Fitting a nanobody to ribosomal protein bS6

A phenylalanine on a helix, one of a cluster of aromatic side chains, is the landmark of this binding site. It belongs to small ribosomal subunit protein bS6 from the Patescibacteria group, possibly represented here by a single domain, and the binder is a nanobody. All structures and binding effects below are computed predictions, with nothing measured in a lab.

The target: MAKEKWTYRLIFELDPSFKTEDCESVFDGIKFFGKGFGITFDKPESMGTKELAYEINGFNRAGFWVMRFLLDKKKSFDAFNVFLNREKKIIRYLILKI

The starting nanobody: EVQLVESGGGLVQAGGSLRLSCAASGSTVSDSFVGWYRQAPGKQRVVVASILTESIINYSNSVKGRFTISRDNAKNTVYLQMNSLKPEDTAVYYCWLYDLSSRLYWGQGTQVTVSS

Backbone model:
């Protein structure tokens, strides 16, 4: 059965040396801008620190995080992606449909 | 130090108009995401409008078509033009700014009261 909404995972990578306050700043930005576009994120879950297959912005390792959300299948990520692309604390991110 | 100072609130009759201003110092409006939230008595602070880029401007459904967000980069100021005001628009209106360092700042708020 198809629903009007799809479930997504936002996977994002942070400096592995970030303290709690740095990580929470990123989570808060994601939630704040997501809410402004009608997106509600679940609480962030750590996937641990992992080695990267290649260096990204001087990092060989990153803290991996996931936040799940629902989005109307007719809606676009474009406006929310403006925030994600500008967020300097995010090394890389990926949005996967579940 | 980033400071946001809202002004322009007040008491207005239903159907009337108000223009809110938010003067920023310590950060540059043109380099930032900016917007307005409001908080009605006993309720949570909710989105009103935002500017992310010159082409990406968002409005809540309850104000779309009646409110217009804008900015004057030379004056480092954000505006909210509020037309066709309704009693349900009664709230404290807060300006916010999200700068290039990923810091979120809020103003102290300005009261808007719309009488029937």
């Amino acid at each position: 059965m198809a629903k009007e909404k799809w479930t997504y995972r936002l996977i994002f990578e942070l400096d592995p040396s970030f303290k709690t306050e740095d990580c929470e700043s990123v989570f808060d930005g994601i939630k704040f801008f997501g809410k402004g576009f009608g997106i509600t994120f679940d609480k962030p879950e750590s996937m641990g620190t992992k080695e990267l297959a290649y260096e990204i912005n001087g990092f060989n390792r990153a803290g991996f995080w996931v936040m799940r959300f629902l989005l109307d299948k007719k809606k676009s990520f474009d406006a929310f992606n403006v925030f994600l692309n500008r967020e300097k604390k995010i090394i890389r991110y990926l949005i996967l449909k579940i | 130090e980033v400071q946001l100072v809202e002004s322009g609130g007040g008491l207005v009759q239903a159907g009337g108009s108000l223009r809110l201003s938010c003067a920023a110092s310590g950060s540059t409006v043109s380099d930032s995401f900016v917007g307005w939230y409001r908080q009605a008595p006993g309720k949570q602070r909710v989105v009103v409008a935002s500017i992310l880029t010159e082409s990406i401007i968002n409005y809540s459904n309850s104000v779309k078509g009646r409110f217009t967000i804008s900015r004057d980069n030379a004056k480092n100021t954000v505006y909210l033009q509020m037309n066709s005001l309704k009693p349900e628009d009664t709230a404290v209106y807060y300006c916010w700014l999200y700068d290039l360092s990923s810091r979120l700042y809020w103003g102290q708020g300005t009261q808007v009261t719309v009488s029937s």

Numbering runs sequentially along each chain, without an antibody scheme. The landmark is the target's F32, which the nanobody's Y37, W96, L104 and W106 surround. Target F33, F37, A79, V82 and F83 extend the greasy surface, and R86, E87, K88 and K89 form a charged edge. Every swap is made in the nanobody, and each variant is built on and compared with the current lead, initially the starting design.

Swapping N to V at position 58, in CDR2, leaves the ranking about the same. Valine still rests against target F37 but cannot make asparagine's hydrogen bond to the backbone of target G36. That bond seems dispensable here, though the swap is not kept.

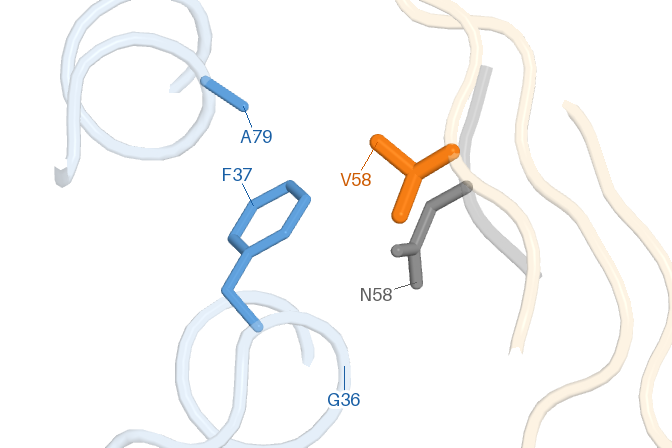
N to V at position 58 near target G36, F37 and A79, with the old side chain gray, the new one orange and the target blue. The close-ups each come from a single predicted structure, whose polar contacts are dashed; the text counts only contacts that most of the models share.

L to A at position 52, together with D to N at position 99, also ranks about level and is set aside. Alanine gives up leucine's contact with target F37, and residue 99 loses its backbone hydrogen bond to target R86. Neighboring nanobody T53 settles against target V82, perhaps compensating.

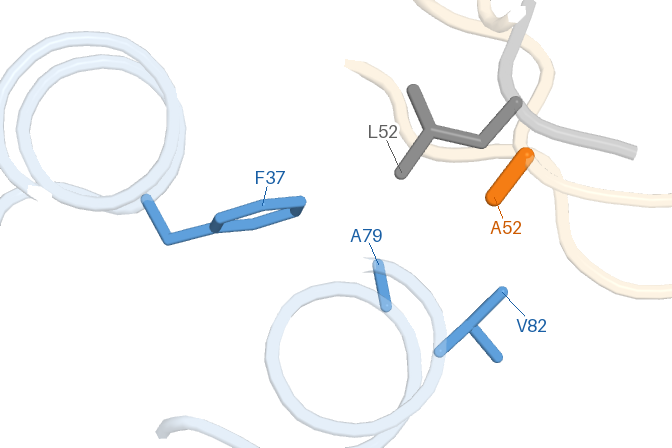
L to A at position 52, with target F37, A79 and V82.

With S to R at position 102, in CDR3, the design ranks far worse. Serine donates a hydrogen bond to target E87. Arginine might seem a natural partner for glutamate, yet no reliable binding arrangement emerges. The spot may suit only a very small side chain.

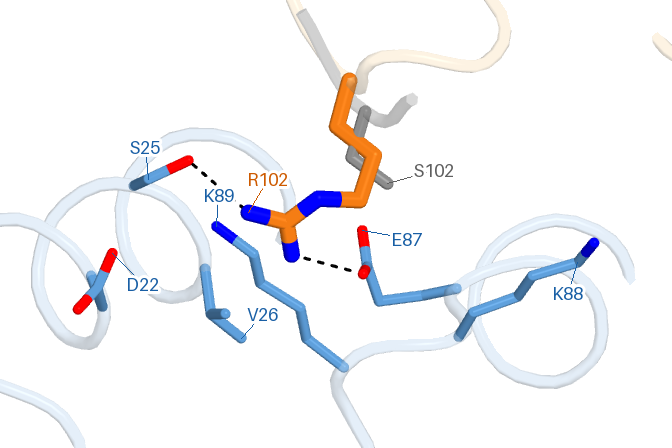
S to R at position 102, with target S25, E87 and K89.

The variant combining F to Y at position 33 and T to M at position 53 ranks far worse. The nanobody's F33 lies against target F33, V82, F83 and R86, while T53 only grazes V82. An added hydroxyl or a longer side chain could crowd this area, but the complex is too uncertain to say which.

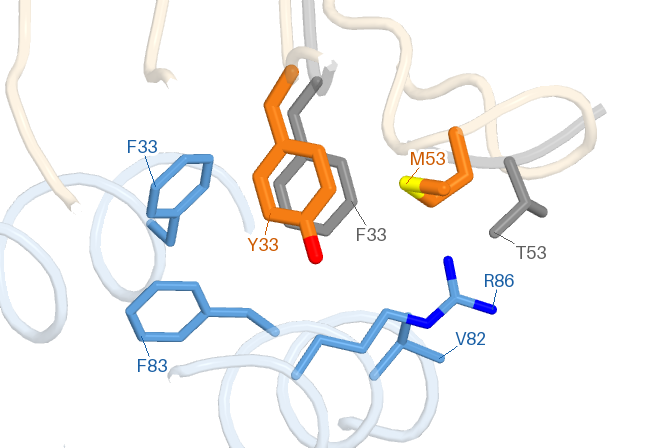
F to Y at position 33 and T to M at position 53, with target F33, V82, F83 and R86.

Y to R at position 98 ranks far worse, with no trustworthy placement on the target. Tyrosine sets its ring against target F33 and F83 and hydrogen bonds to E87. Arginine probably fits poorly because it brings a charge to that greasy surface and removes the ring.

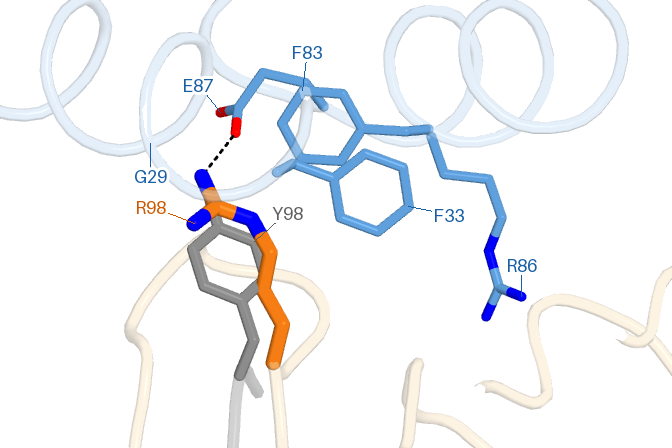
Y to R at position 98, with target F33, F83 and E87.

Pairing I to Y at position 56 with L to T at position 100 ranks better, and this becomes the current lead. Tyrosine covers target A79 and V82 as isoleucine does, with a broader face. Threonine drops leucine's contact with target R86. Nearby, nanobody Y98 reaches target G29 and S101 gains a backbone hydrogen bond to target K89, while the backbone bonds from residues 98 and 99 to R86 disappear. The gain may reflect this resettling of CDR3, and neither swap can claim it alone.

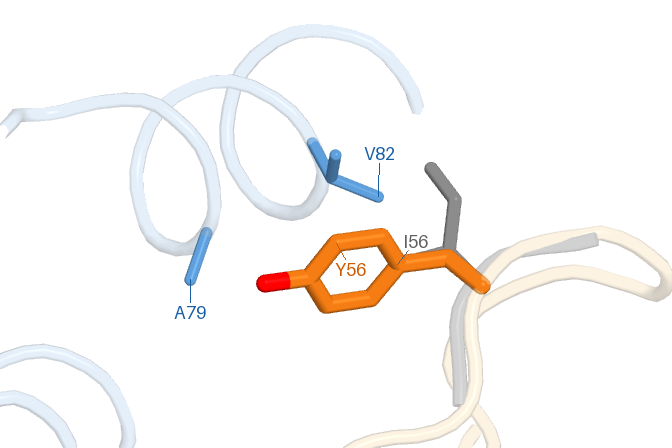
I to Y at position 56, with target A79 and V82 and the old binder overlaid on the new pose.

Y to N at position 98 plus L to F at position 104 ranks worse. Asparagine only brushes target G29 and F83 and loses the bond to E87. Phenylalanine keeps leucine's contact with target F32 and adds G29, apparently too little to offset the missing tyrosine.

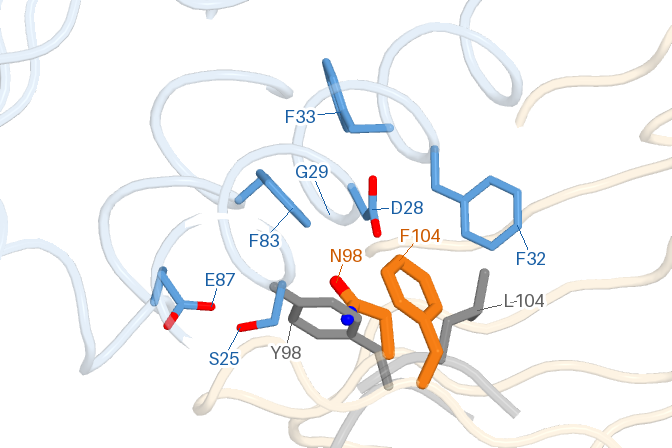
Y to N at position 98 and L to F at position 104, with target G29, F32, F83 and E87.

The design also ranks worse with Y to H at position 56 and Y to M at position 98. Histidine holds target V82 but lets go of A79. Methionine nestles among target F32, F33 and F83 but lacks a hydroxyl for E87, and nanobody S101 loses its bond to target K89. Any of these losses could contribute.

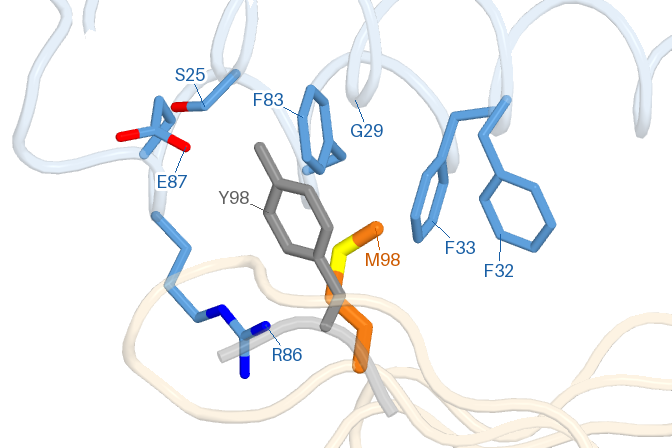
Y to M at position 98, with target F32, F33, F83 and E87.

Changing N to D at position 58 and S to T at position 102 ranks far worse, leaving the complex uncertain. In the current lead, N58 touches target F37, and S102 bonds to target E87 beside K89. A charge against an aromatic ring could be costly, as could an extra methyl in a tight spot.

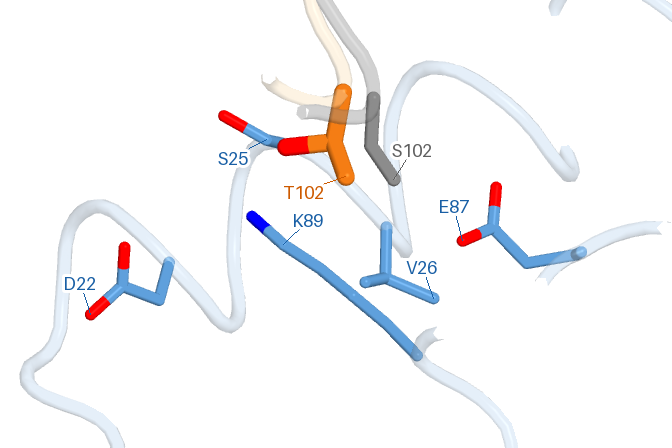
S to T at position 102, overlaid on the earlier pose, with target S25, E87 and K89.

F to E at position 33 with L to I at position 104 ranks far worse and yields no dependable pose. Glutamate replaces a ring that contacts target F33, F83 and R86, and burying its charge is a plausible cause. Isoleucine's different branching beside target F32 may also matter.

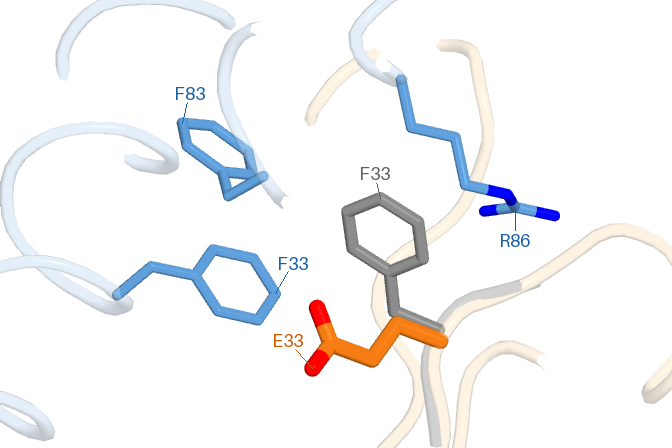
F to E at position 33, overlaid on the earlier pose, with target F33, F83 and R86.

A variant carrying S to Y at position 101 and L to D at position 104 ranks far worse, again without a credible complex. Serine meets target K89 through its backbone, a bond that a bulky replacement might disturb. Aspartate puts a charge where leucine covers target F32, likely a poor match.

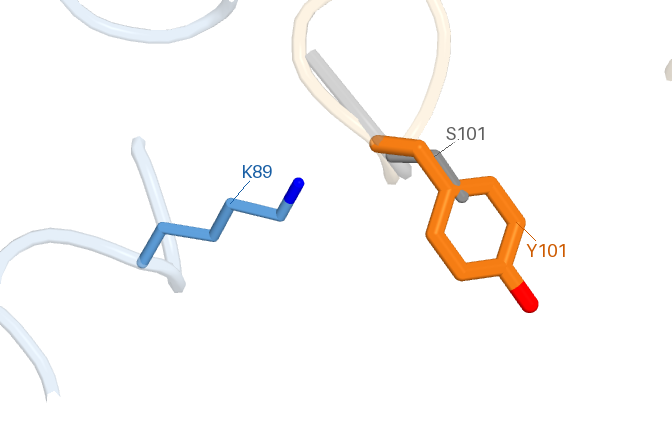
S to Y at position 101, overlaid on the earlier pose, with target K89.

On its own, Y to G at position 98 ranks far worse, and the pose becomes unreliable. Glycine removes the side chain that spans target G29, F33, F83 and E87. Together with the arginine, asparagine and methionine variants, this suggests that the site rewards both tyrosine's bulk and its hydroxyl.

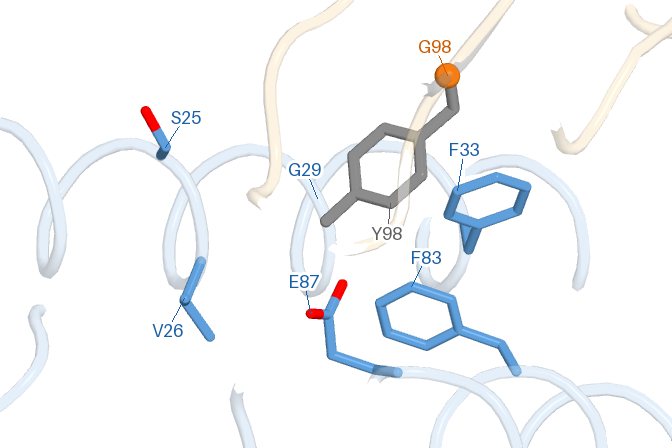
Y to G at position 98, overlaid on the earlier pose, with target G29, F33, F83 and E87.

For L to T at position 52, the ranking is far worse, with no convincing fit. Leucine in the current lead touches target F33 and V82, and its backbone bonds to R86. Lost bulk is an incomplete explanation, since alanine is tolerated in the earlier background. Threonine's polarity or branching may be the problem.

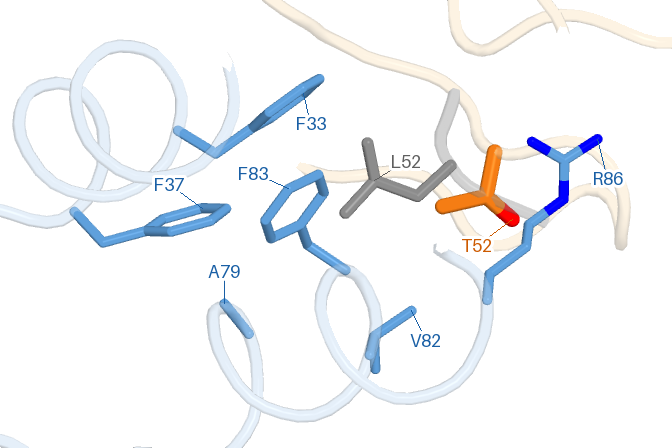
L to T at position 52, overlaid on the earlier pose, with target F33, V82 and R86.

Combining W to Y at position 96 with D to T at position 99 ranks far better, and both swaps enter the current lead. Tyrosine keeps target F32 but gives up tryptophan's contact with target F33. Threonine skims target E87, where aspartate has no steady partner. Meanwhile, the nanobody's F33 reaches target F37, its S50 meets G36 and its L52 meets F83. A smaller ring may let the surfaces settle together, and removing a negative charge near E87 may help too.

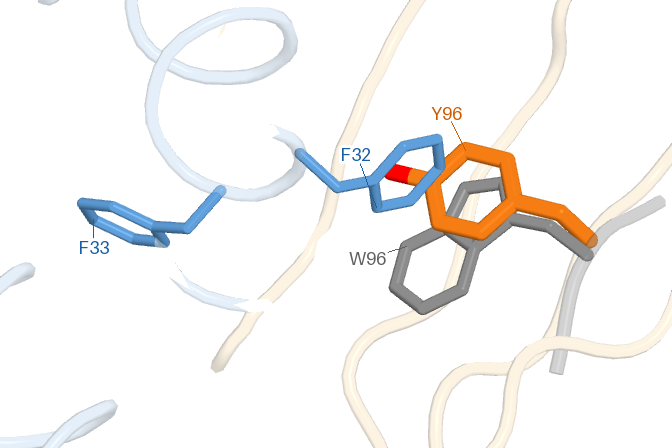
W to Y at position 96, with target F32 and F33.

L to E at position 52 alongside T to S at position 100 ranks far worse. Leucine now spans target F37, A79, V82 and F83, whereas glutamate keeps only V82 and the backbone bond to R86. Serine loses threonine's contacts with target R86 and K88, including a backbone-to-backbone hydrogen bond with K88. Both the greasy patch and the charged edge lose cover, so either swap could be responsible.

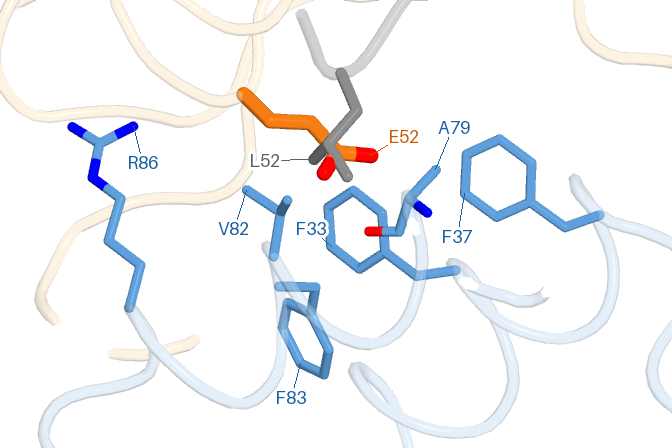
L to E at position 52, with target F37, A79, V82 and F83.

T to H at position 99 ranks better and is kept. Histidine, like threonine, makes only glancing contact with target E87, so the contacts do not explain the gain.

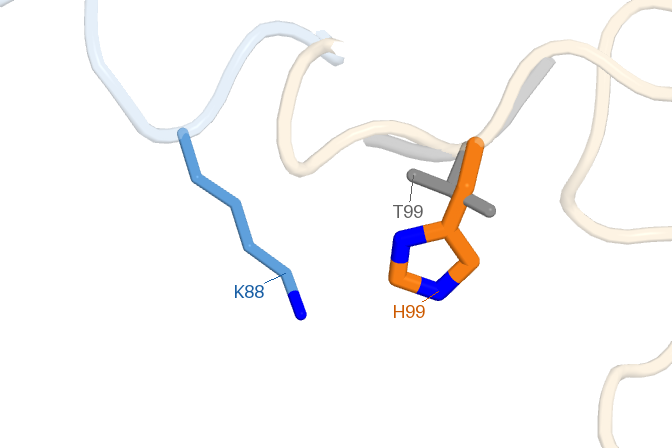
T to H at position 99, with target K88.

That variant is the best overall, ranking far better than the start with a confidently predicted interface. It carries Y56, Y96, H99 and T100.

Its sequence: EVQLVESGGGLVQAGGSLRLSCAASGSTVSDSFVGWYRQAPGKQRVVVASILTESYINYSNSVKGRFTISRDNAKNTVYLQMNSLKPEDTAVYYCYLYHTSSRLYWGQGTQVTVSS

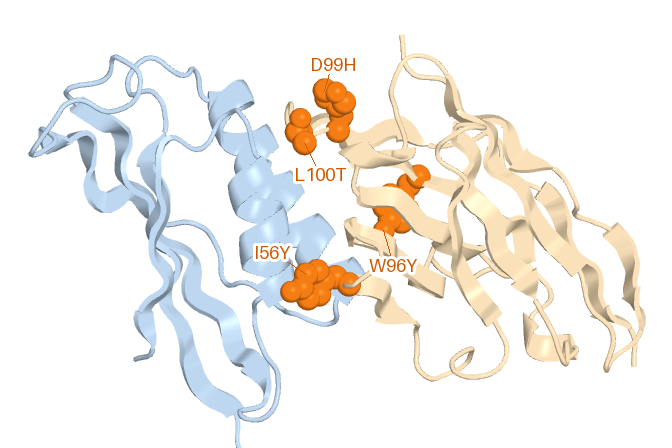
The final complex, with the target pale blue, the nanobody pale orange and side chains that differ from the start as orange spheres.

The predictions favor a binder that covers this target's aromatic cluster with uncharged side chains. Nanobody Y37, Y96, L104 and W106 enclose target F32, while the nanobody's F33 lies across the cluster. Leucine at position 52 and tyrosine at 56 cover target F37, A79 and V82. Along the charged edge, the favored residues are tyrosine at 98, bridging the aromatic surface to target E87, a small serine at 102 that also bonds to E87, and threonine at 100 against target K88. Histidine is preferred at 99, for unclear reasons.

The clearest things to avoid, each tested alone, are arginine or glycine at 98, arginine at 102 and threonine at 52. Acidic side chains at 33, 52, 58 and 104 also look unfavorable, though that evidence comes only from paired swaps.